The target is the molybdopterin converting factor small subunit from Cunninghamellaceae.

Target sequence: MGSVKVLYFARMADITKIASEQVELDPSLETVEDVLGVLLKKYDSDFAKLLDICMFAVDMEYVSRSHPLGPGQEMAIIPPVSGG

Starting antibody Fv, numbered sequentially along each chain: VH: QVQLVQSGAEVKKPGSSVKVSCKASGGSISDFIVSWVRQAPGQGLEWMGWIIPIRGVTNYAQKFQGRVIITADESSNTAYMELNSLKSEDTAVYYCAKGGDRRSAETGKRGTGALDIWGQGTMVTVSS VL: DIVLTQTPLSLPVSLGDQASISCRSSQSLLDSSGNYLLHWYLQKPGQSPKLLIYKASNRFSGVPDRFSGSGSGTDFTLKISRVEAEDLGVYFCSQTFSMMGYTFGAGTKLELK

In silico complex, binder last:
């Protein structure tokens, strides 16, 4: 199968306390939305609330939650950030 | 279409800082990812970092971490790259380049996945 | 980091020759959509780089059909079927597979014999 690397930035990294993690794929995990579902089971309500207002990027393109994900890819979870 | 116009050449002393601007036209800077890439004289291309301007989220190449600051200002439609503690080996042409565009899956248009539009470059010379 | 190795570093040609440039990646660049995130740029003297080929084999808008890209896995090739004077310059391959660090090959200078 393989894994996807999830990258956390700004407040999202503060909540997860890590900059990135691997999410193992199985046949049921095909999209951004599917991988987010795995993360929602791992983290608490602060993560879920912030995730609702995040954008996502894969391969340096902005993507929707329906965008496909596969082994070896990286997905950035991009929260709102004041200042830069 | 989208065009990127950069600020003019600069001559700097070692230890100082430079801030290069990259103004977008034909589109909003908030709609795409901006990368900065440099090229020392006679050398290849070296990616420095990117910014997602609508969110202000940045990511820097490890080599430049701690010395580079990439920002964007939506009101002026301009991205910026500041490089601090300049050394002679920082003498290079600095480019901004457009990456992925968040506008419209409704057209069915997929992105190139590449840096498809580049600024004209800004020569920064660091000498005593 | 993903290392891209270009060969040759210098490619002397006569106008009208066929030219072939190789780029080898230290790891697979295949995304989940079946695309290879390997791109080719041409930088003419005194100019910024310009995109030629994206996702291994797709010509960017306005690029002549004498340019073609191919490859899979880790091995990629740019071909020019008949070199013209305006094709001279430095060719770079680049990957955008890793959001943590884009990389470029060292470049191949296409020059007259």

All structures and effects on binding described here come from a prediction model, not from laboratory measurement.

## Candidate 1

Heavy-chain T112, in CDR-H3, only grazes target E61. What happens with T112S?

Prediction: The candidate comes out behind the starting design, which remains the incumbent. The model finds no reliable placement for the antibody. The lost methyl group may help shape the loop, since so faint a contact explains little.

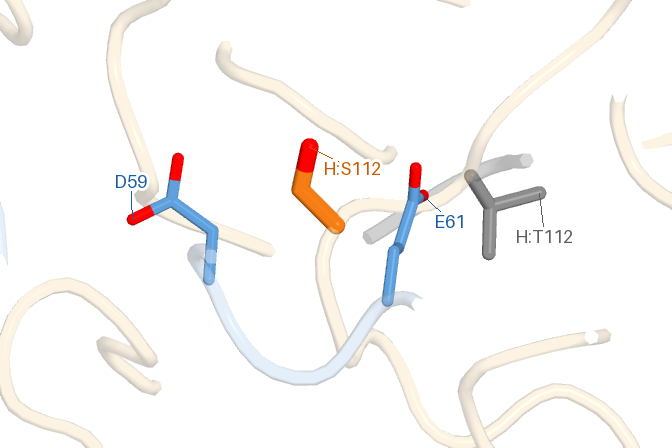
Heavy-chain T112S overlaid on the earlier pose near target D59 and E61, with old side chains gray, new ones orange and target residues blue. Dashes in these pictures mark polar contacts in a single prediction; the text follows the consensus of the predictions, so the two can differ.

## Candidate 2

Heavy-chain A105 has no stable target contact, while light-chain S32 hydrogen-bonds to target Q73 and the P68 backbone and rests against L69. How do heavy-chain A105I and light-chain S32G fare together?

Prediction: The pair comes out far ahead and becomes the incumbent. Heavy-chain I105 packs against target Y62 and V63, and light-chain G32 bonds to target Q73 through its backbone. Added hydrophobic contact and a more flexible CDR-L1 could both help, but their shares cannot be separated.

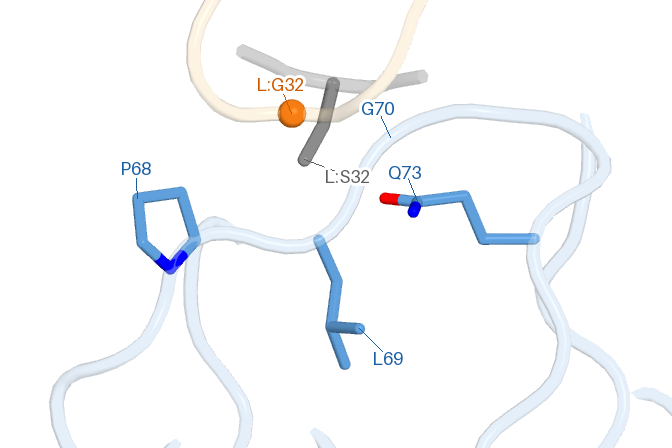
Light-chain S32G beside target P68, L69, G70 and Q73.

## Candidate 3

Light-chain S98, in CDR-L3, hydrogen-bonds to target E74. What does S98N do?

Prediction: Binding is about as likely as before, and the incumbent stays. The asparagine hardly reaches target E74, which suggests that the serine's hydrogen bond is dispensable.

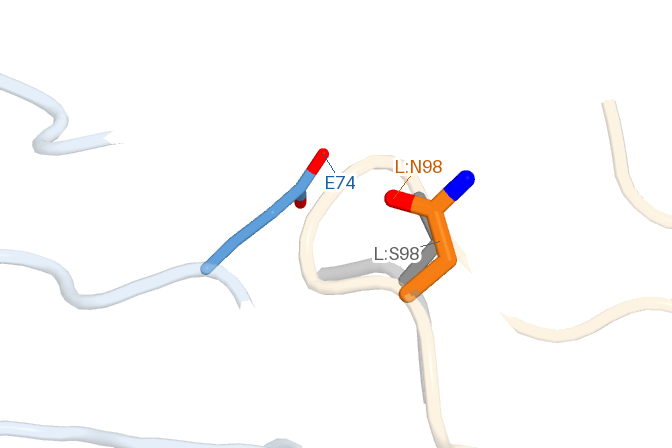
Light-chain S98N next to target E74.

## Candidate 4

What if light-chain S98, with its hydrogen bond to target E74, takes the mutation S98T instead?

Prediction: This candidate is more likely to bind, by the model, and takes over as incumbent. Threonine packs against target E74 in place of the hydrogen bond. Its extra methyl group probably offers a closer fit than serine or asparagine achieves.

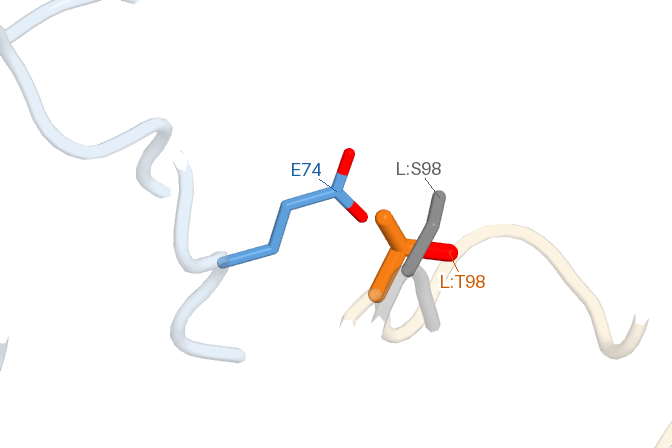
Light-chain S98T next to target E74.

## Candidate 5

Light-chain S33 brushes target H67 and P68, and light-chain F97 lies against target G72 and Q73. What follows from combining S33N and F97Y?

Prediction: The candidate falls far behind the incumbent. Light-chain N33 bonds to target Q73 and the P68 backbone, while light-chain Y97 bonds to the target G72 backbone but gives up the packing. Light-chain G32 loses its bond to target Q73. The new polar contacts may displace better ones, though neither mutation can be blamed alone.

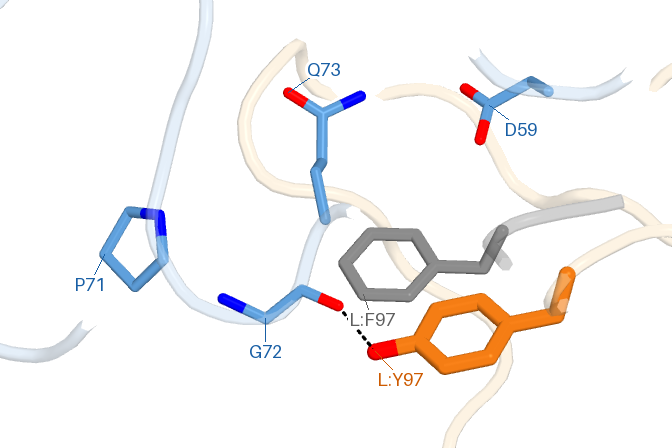
Light-chain F97Y among target D59, P71, G72 and Q73.

## Candidate 6

Heavy-chain R55, in CDR-H2, hydrogen-bonds to the backbones of target I53 and I78 and packs against M55, I78, P79 and P80. Light-chain F97 covers target G72 and Q73. How does heavy-chain R55F do with light-chain F97Y?

Prediction: By the model, binding is much less likely, so the incumbent holds. Light-chain Y97 keeps the packing this time and bonds to the target P71 backbone. Heavy-chain F55 also keeps the packing but loses arginine's hydrogen bonds, a plausible cost.

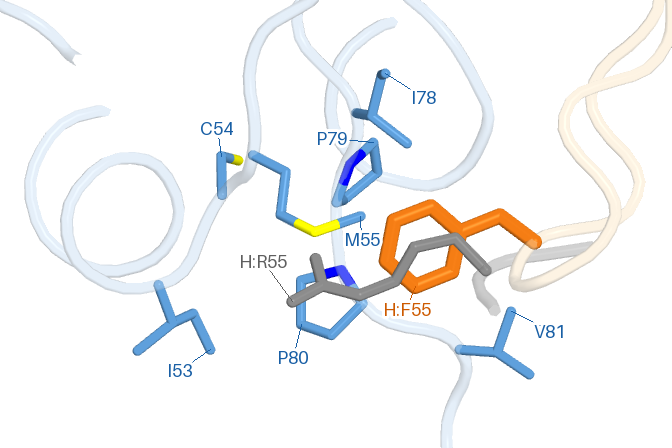
Heavy-chain R55F with target I53, M55 and I78 to V81.

## Candidate 7

Heavy-chain G100 shares a backbone-to-backbone hydrogen bond with target M60, and heavy-chain R110 leans on target H67. What comes of G100S with R110N?

Prediction: The pair lands far behind, with no dependable pose, and is dropped. A side chain at heavy-chain position 100 may crowd the close backbone approach, but the loss of the arginine could matter too.

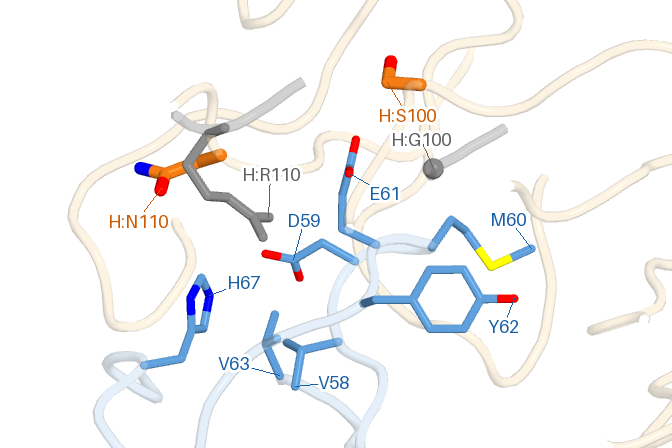
Heavy-chain R110N and G100S overlaid on the earlier pose near target V58 to V63 and H67.

## Candidate 8

How does the single mutation G100A fare at that heavy-chain glycine, whose backbone pairs with target M60?

Prediction: It comes out behind the incumbent. Alanine touches target E61, and light-chain K55 gains a salt bridge to the same glutamate, but the bond to target M60 disappears. Even a methyl group seems too much for this backbone pairing.

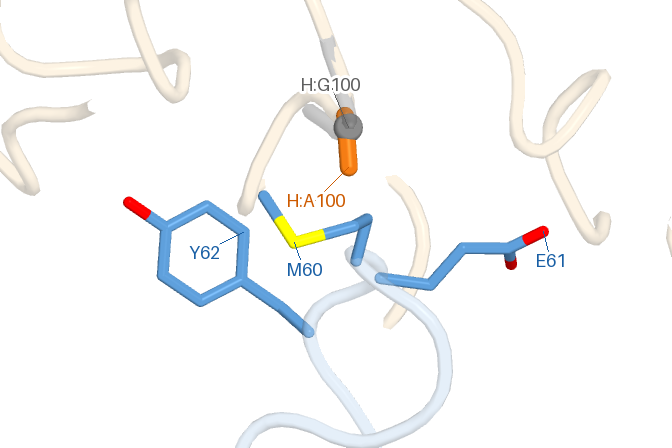
Heavy-chain G100A beside target M60, E61 and Y62.

## Candidate 9

Heavy-chain G99 and A114 make only glancing contact with target M60 and E61, respectively. What is the effect of G99Y with A114Y?

Prediction: The candidate is far less likely to bind, by the model, and is set aside. No convincing pose emerges. Two large rings probably overfill the base of CDR-H3, where faint contact need not mean spare room.

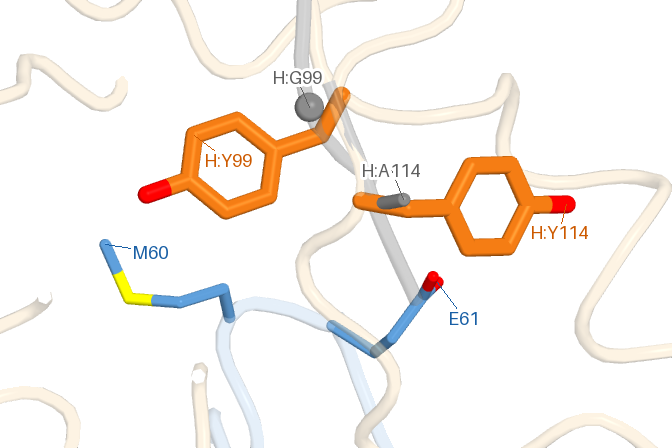
Heavy-chain G99Y and A114Y overlaid on the earlier pose near target M60 and E61.

## Candidate 10

Heavy-chain R55 bonds to the target I53 and I78 backbones, and the backbone of light-chain G32 bonds to target Q73. Where does heavy-chain R55F plus the light-chain reversion G32S land?

Prediction: It trails the incumbent by a wide margin. Light-chain S32 bonds to target P68, L69 and Q73, but heavy-chain F55 only packs, and heavy-chain G100 loses its pairing with target M60. The lost backbone bonds may outweigh the new ones, with the blame unresolved.

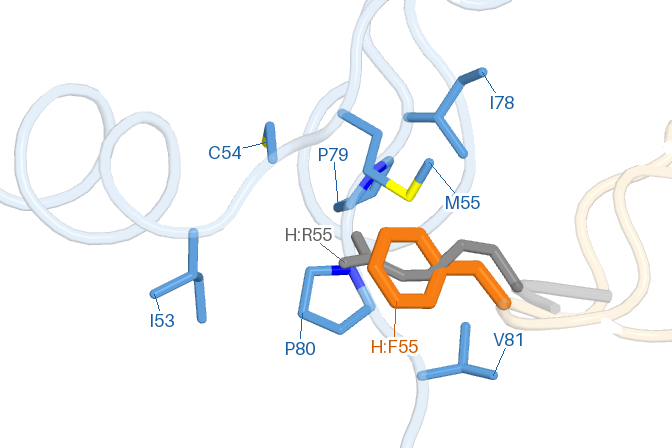
Heavy-chain R55F against target I53 to M55 and I78 to V81.

## Candidate 11

Next to heavy-chain R55, with its bonds to target I53 and I78, heavy-chain G56 has no lasting target contact. What about R55Y with G56S?

Prediction: This pair comes out far behind and is not kept. Tyrosine extends the packing to target V81, but its hydroxyl does not replace arginine's hydrogen bonds. Serine stays clear of the target, although replacing glycine could strain the loop.

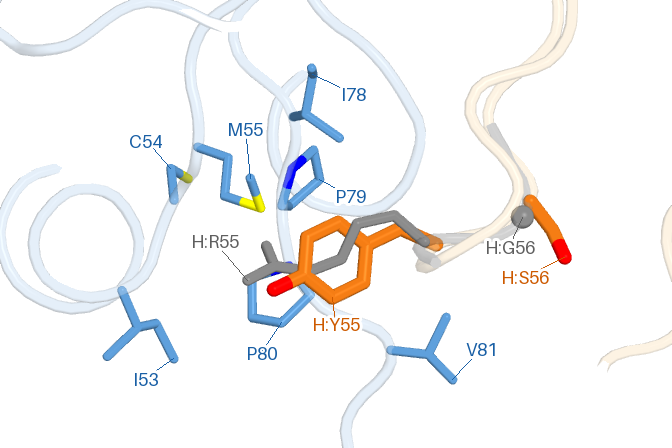
Heavy-chain R55Y and G56S near target I53, M55 and I78 to V81.

## Candidate 12

Heavy-chain R55 both packs against the target and bonds to its I53 and I78 backbones. What does R55F do alone?

Prediction: Binding becomes much less likely in the model, and the incumbent stands. Phenylalanine adds packing against target C54 and a backbone bond to V81, yet loses the bonds to I53 and I78. This mutation is enough for a large setback, and every aromatic replacement here suggests that arginine's hydrogen-bonding tip matters more than extra packing.

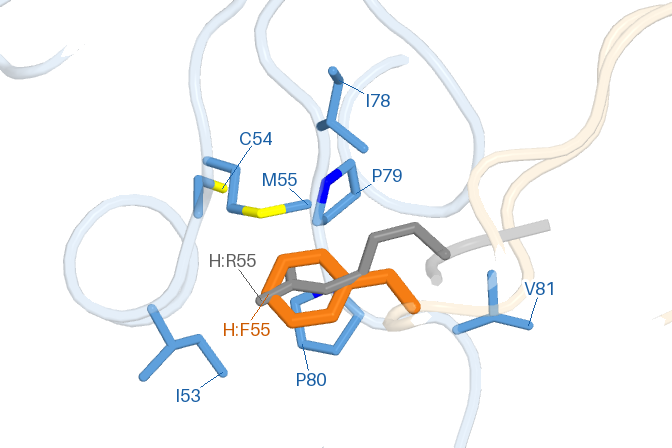
Heavy-chain R55F amid target I53, C54, M55 and I78 to V81.

## Candidate 13

Heavy-chain F32, in CDR-H1, skims target Y62, and light-chain S33 skims target H67 and P68. How does heavy-chain F32W perform with light-chain S33N?

Prediction: The candidate comes out ahead and is the new incumbent. Heavy-chain W32 bonds to target Y62 through its backbone, and light-chain N33 packs against target P68. Either firmer contact could explain the gain. Light-chain S33N also appeared in candidate 5, so its effect may depend on its partner, or F32W may supply the benefit.

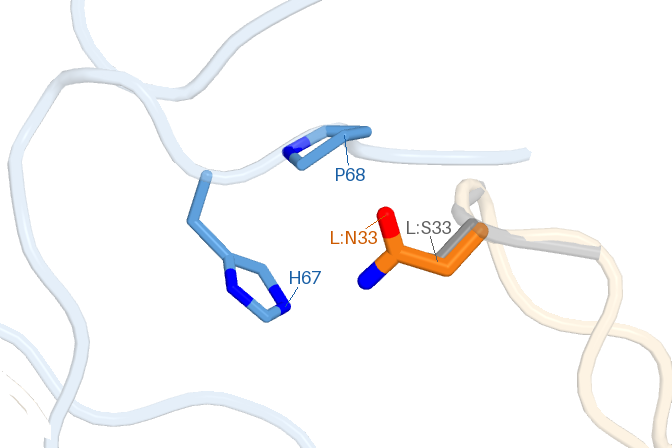
Light-chain S33N beside target H67 and P68.

## Candidate 14

Heavy-chain I33 nestles against target M60, E61 and Y62. What happens when I33N puts a polar side chain of similar size there?

Prediction: The model rates it less likely to bind than the incumbent. Asparagine bonds to the target M60 backbone, and its own backbone bonds to Y62, but packing against M60 and E61 is lost. This patch appears to prefer hydrophobic cover to added hydrogen bonds.

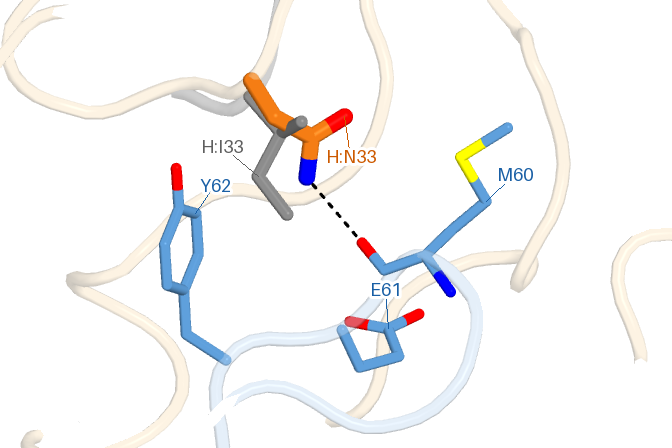
Heavy-chain I33N against target M60, E61 and Y62.

## Candidate 15

Heavy-chain I105 rests on target Y62 and V63. What does shortening it with I105V do?

Prediction: The two designs come out about level, and isoleucine stays. Valine keeps those contacts and also meets target S64, so either branched hydrophobic side chain seems adequate.

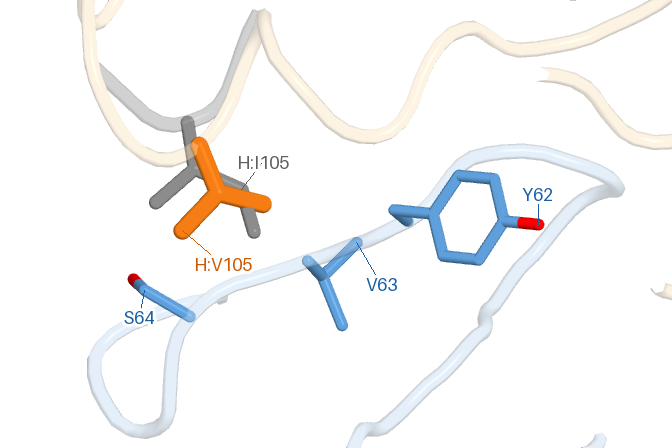
Heavy-chain I105V with target Y62, V63 and S64.

## Candidate 16

Light-chain G32 bonds to target Q73. Light-chain M99 packs against target L7, A57, V58, D59 and E74, and its backbone bonds to E74. What is the result of G32S with M99F?

Prediction: The candidate finishes far behind and is discarded. Light-chain S32 bonds to target P68 and Q73. Light-chain F99 keeps the backbone bond but trades packing against target V58, D59 and E74 for M60 and A76. A rigid ring may fit less well than flexible methionine, though the serine could also contribute.

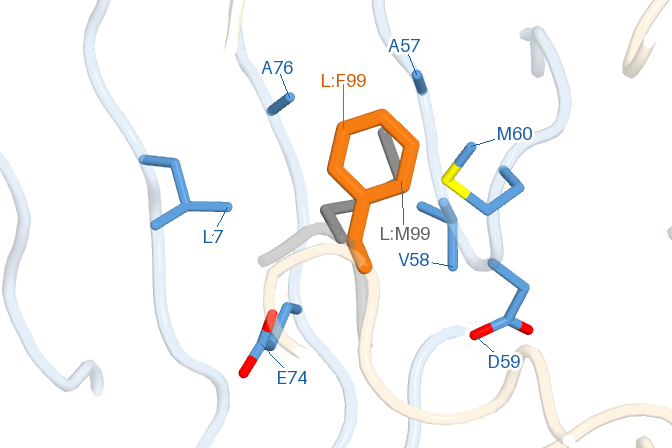
Light-chain M99F among target L7, A57 to M60, E74 and A76.

## Candidate 17

Heavy-chain I105 sits on target Y62 and V63, while heavy-chain T112 just reaches target E61. How do I105F and T112W fare?

Prediction: The pair is far less likely to bind, by the model, leaving the incumbent in place. The antibody has no well-defined pose. One or both rings may be too bulky for this CDR-H3 conformation.

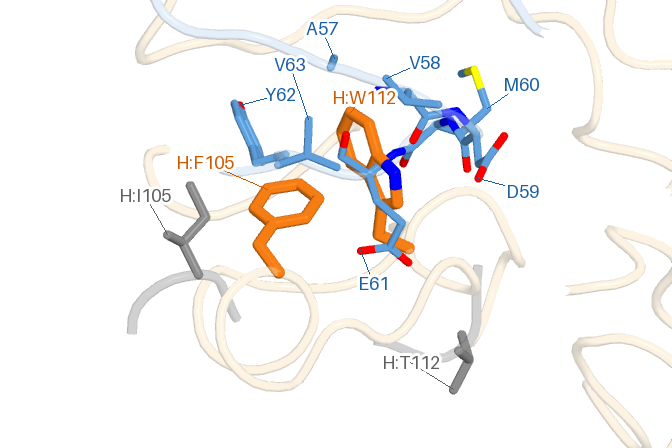
Heavy-chain I105F and T112W overlaid on the earlier pose near target A57 to V63.

## What the predictions favor

The best design is candidate 13, which carries heavy-chain F32W and A105I and light-chain S32G, S33N and S98T. It comes out far ahead of the start in the prediction, with a confidently modelled interface.

Final sequence: VH: QVQLVQSGAEVKKPGSSVKVSCKASGGSISDWIVSWVRQAPGQGLEWMGWIIPIRGVTNYAQKFQGRVIITADESSNTAYMELNSLKSEDTAVYYCAKGGDRRSIETGKRGTGALDIWGQGTMVTVSS VL: DIVLTQTPLSLPVSLGDQASISCRSSQSLLDGNGNYLLHWYLQKPGQSPKLLIYKASNRFSGVPDRFSGSGSGTDFTLKISRVEAEDLGVYFCSQTFTMMGYTFGAGTKLELK

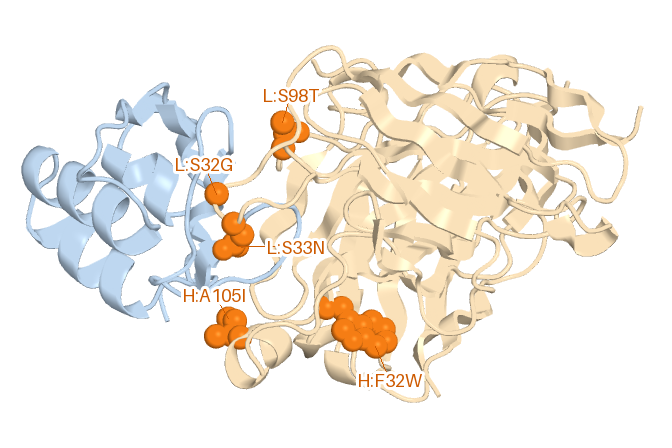
The final complex, with the target pale blue, the binder pale orange and side chains that differ from the start as orange spheres.

Along target M60 to V63, the predictions favor hydrophobic cover and close backbone contact: isoleucine at heavy-chain 33, isoleucine or valine at 105, and glycine at 100. At the target I53 and I78 backbones, they favor arginine at heavy-chain 55, which both packs and donates hydrogen bonds. Heavy-chain W50, I52 and V57 cover the hydrophobic surface around target F9 and I78, though they are never varied.

Around target E74, threonine is preferred at light-chain 98, alongside light-chain M99 and M100, whose backbones bond to that glutamate. Glycine at light-chain 32, asparagine at light-chain 33 and tryptophan at heavy-chain 32 belong to favorable pairs, with their individual value unknown.

The predictions argue against an aromatic residue at heavy-chain 55, a side chain at 100, asparagine at 33 and serine at 112. With less certainty, because they appear only in pairs, they also discourage bulky rings in CDR-H3, tyrosine at light-chain 97 and phenylalanine at light-chain 99. New hydrogen bonds are not favored when they come at the expense of established packing or backbone contacts.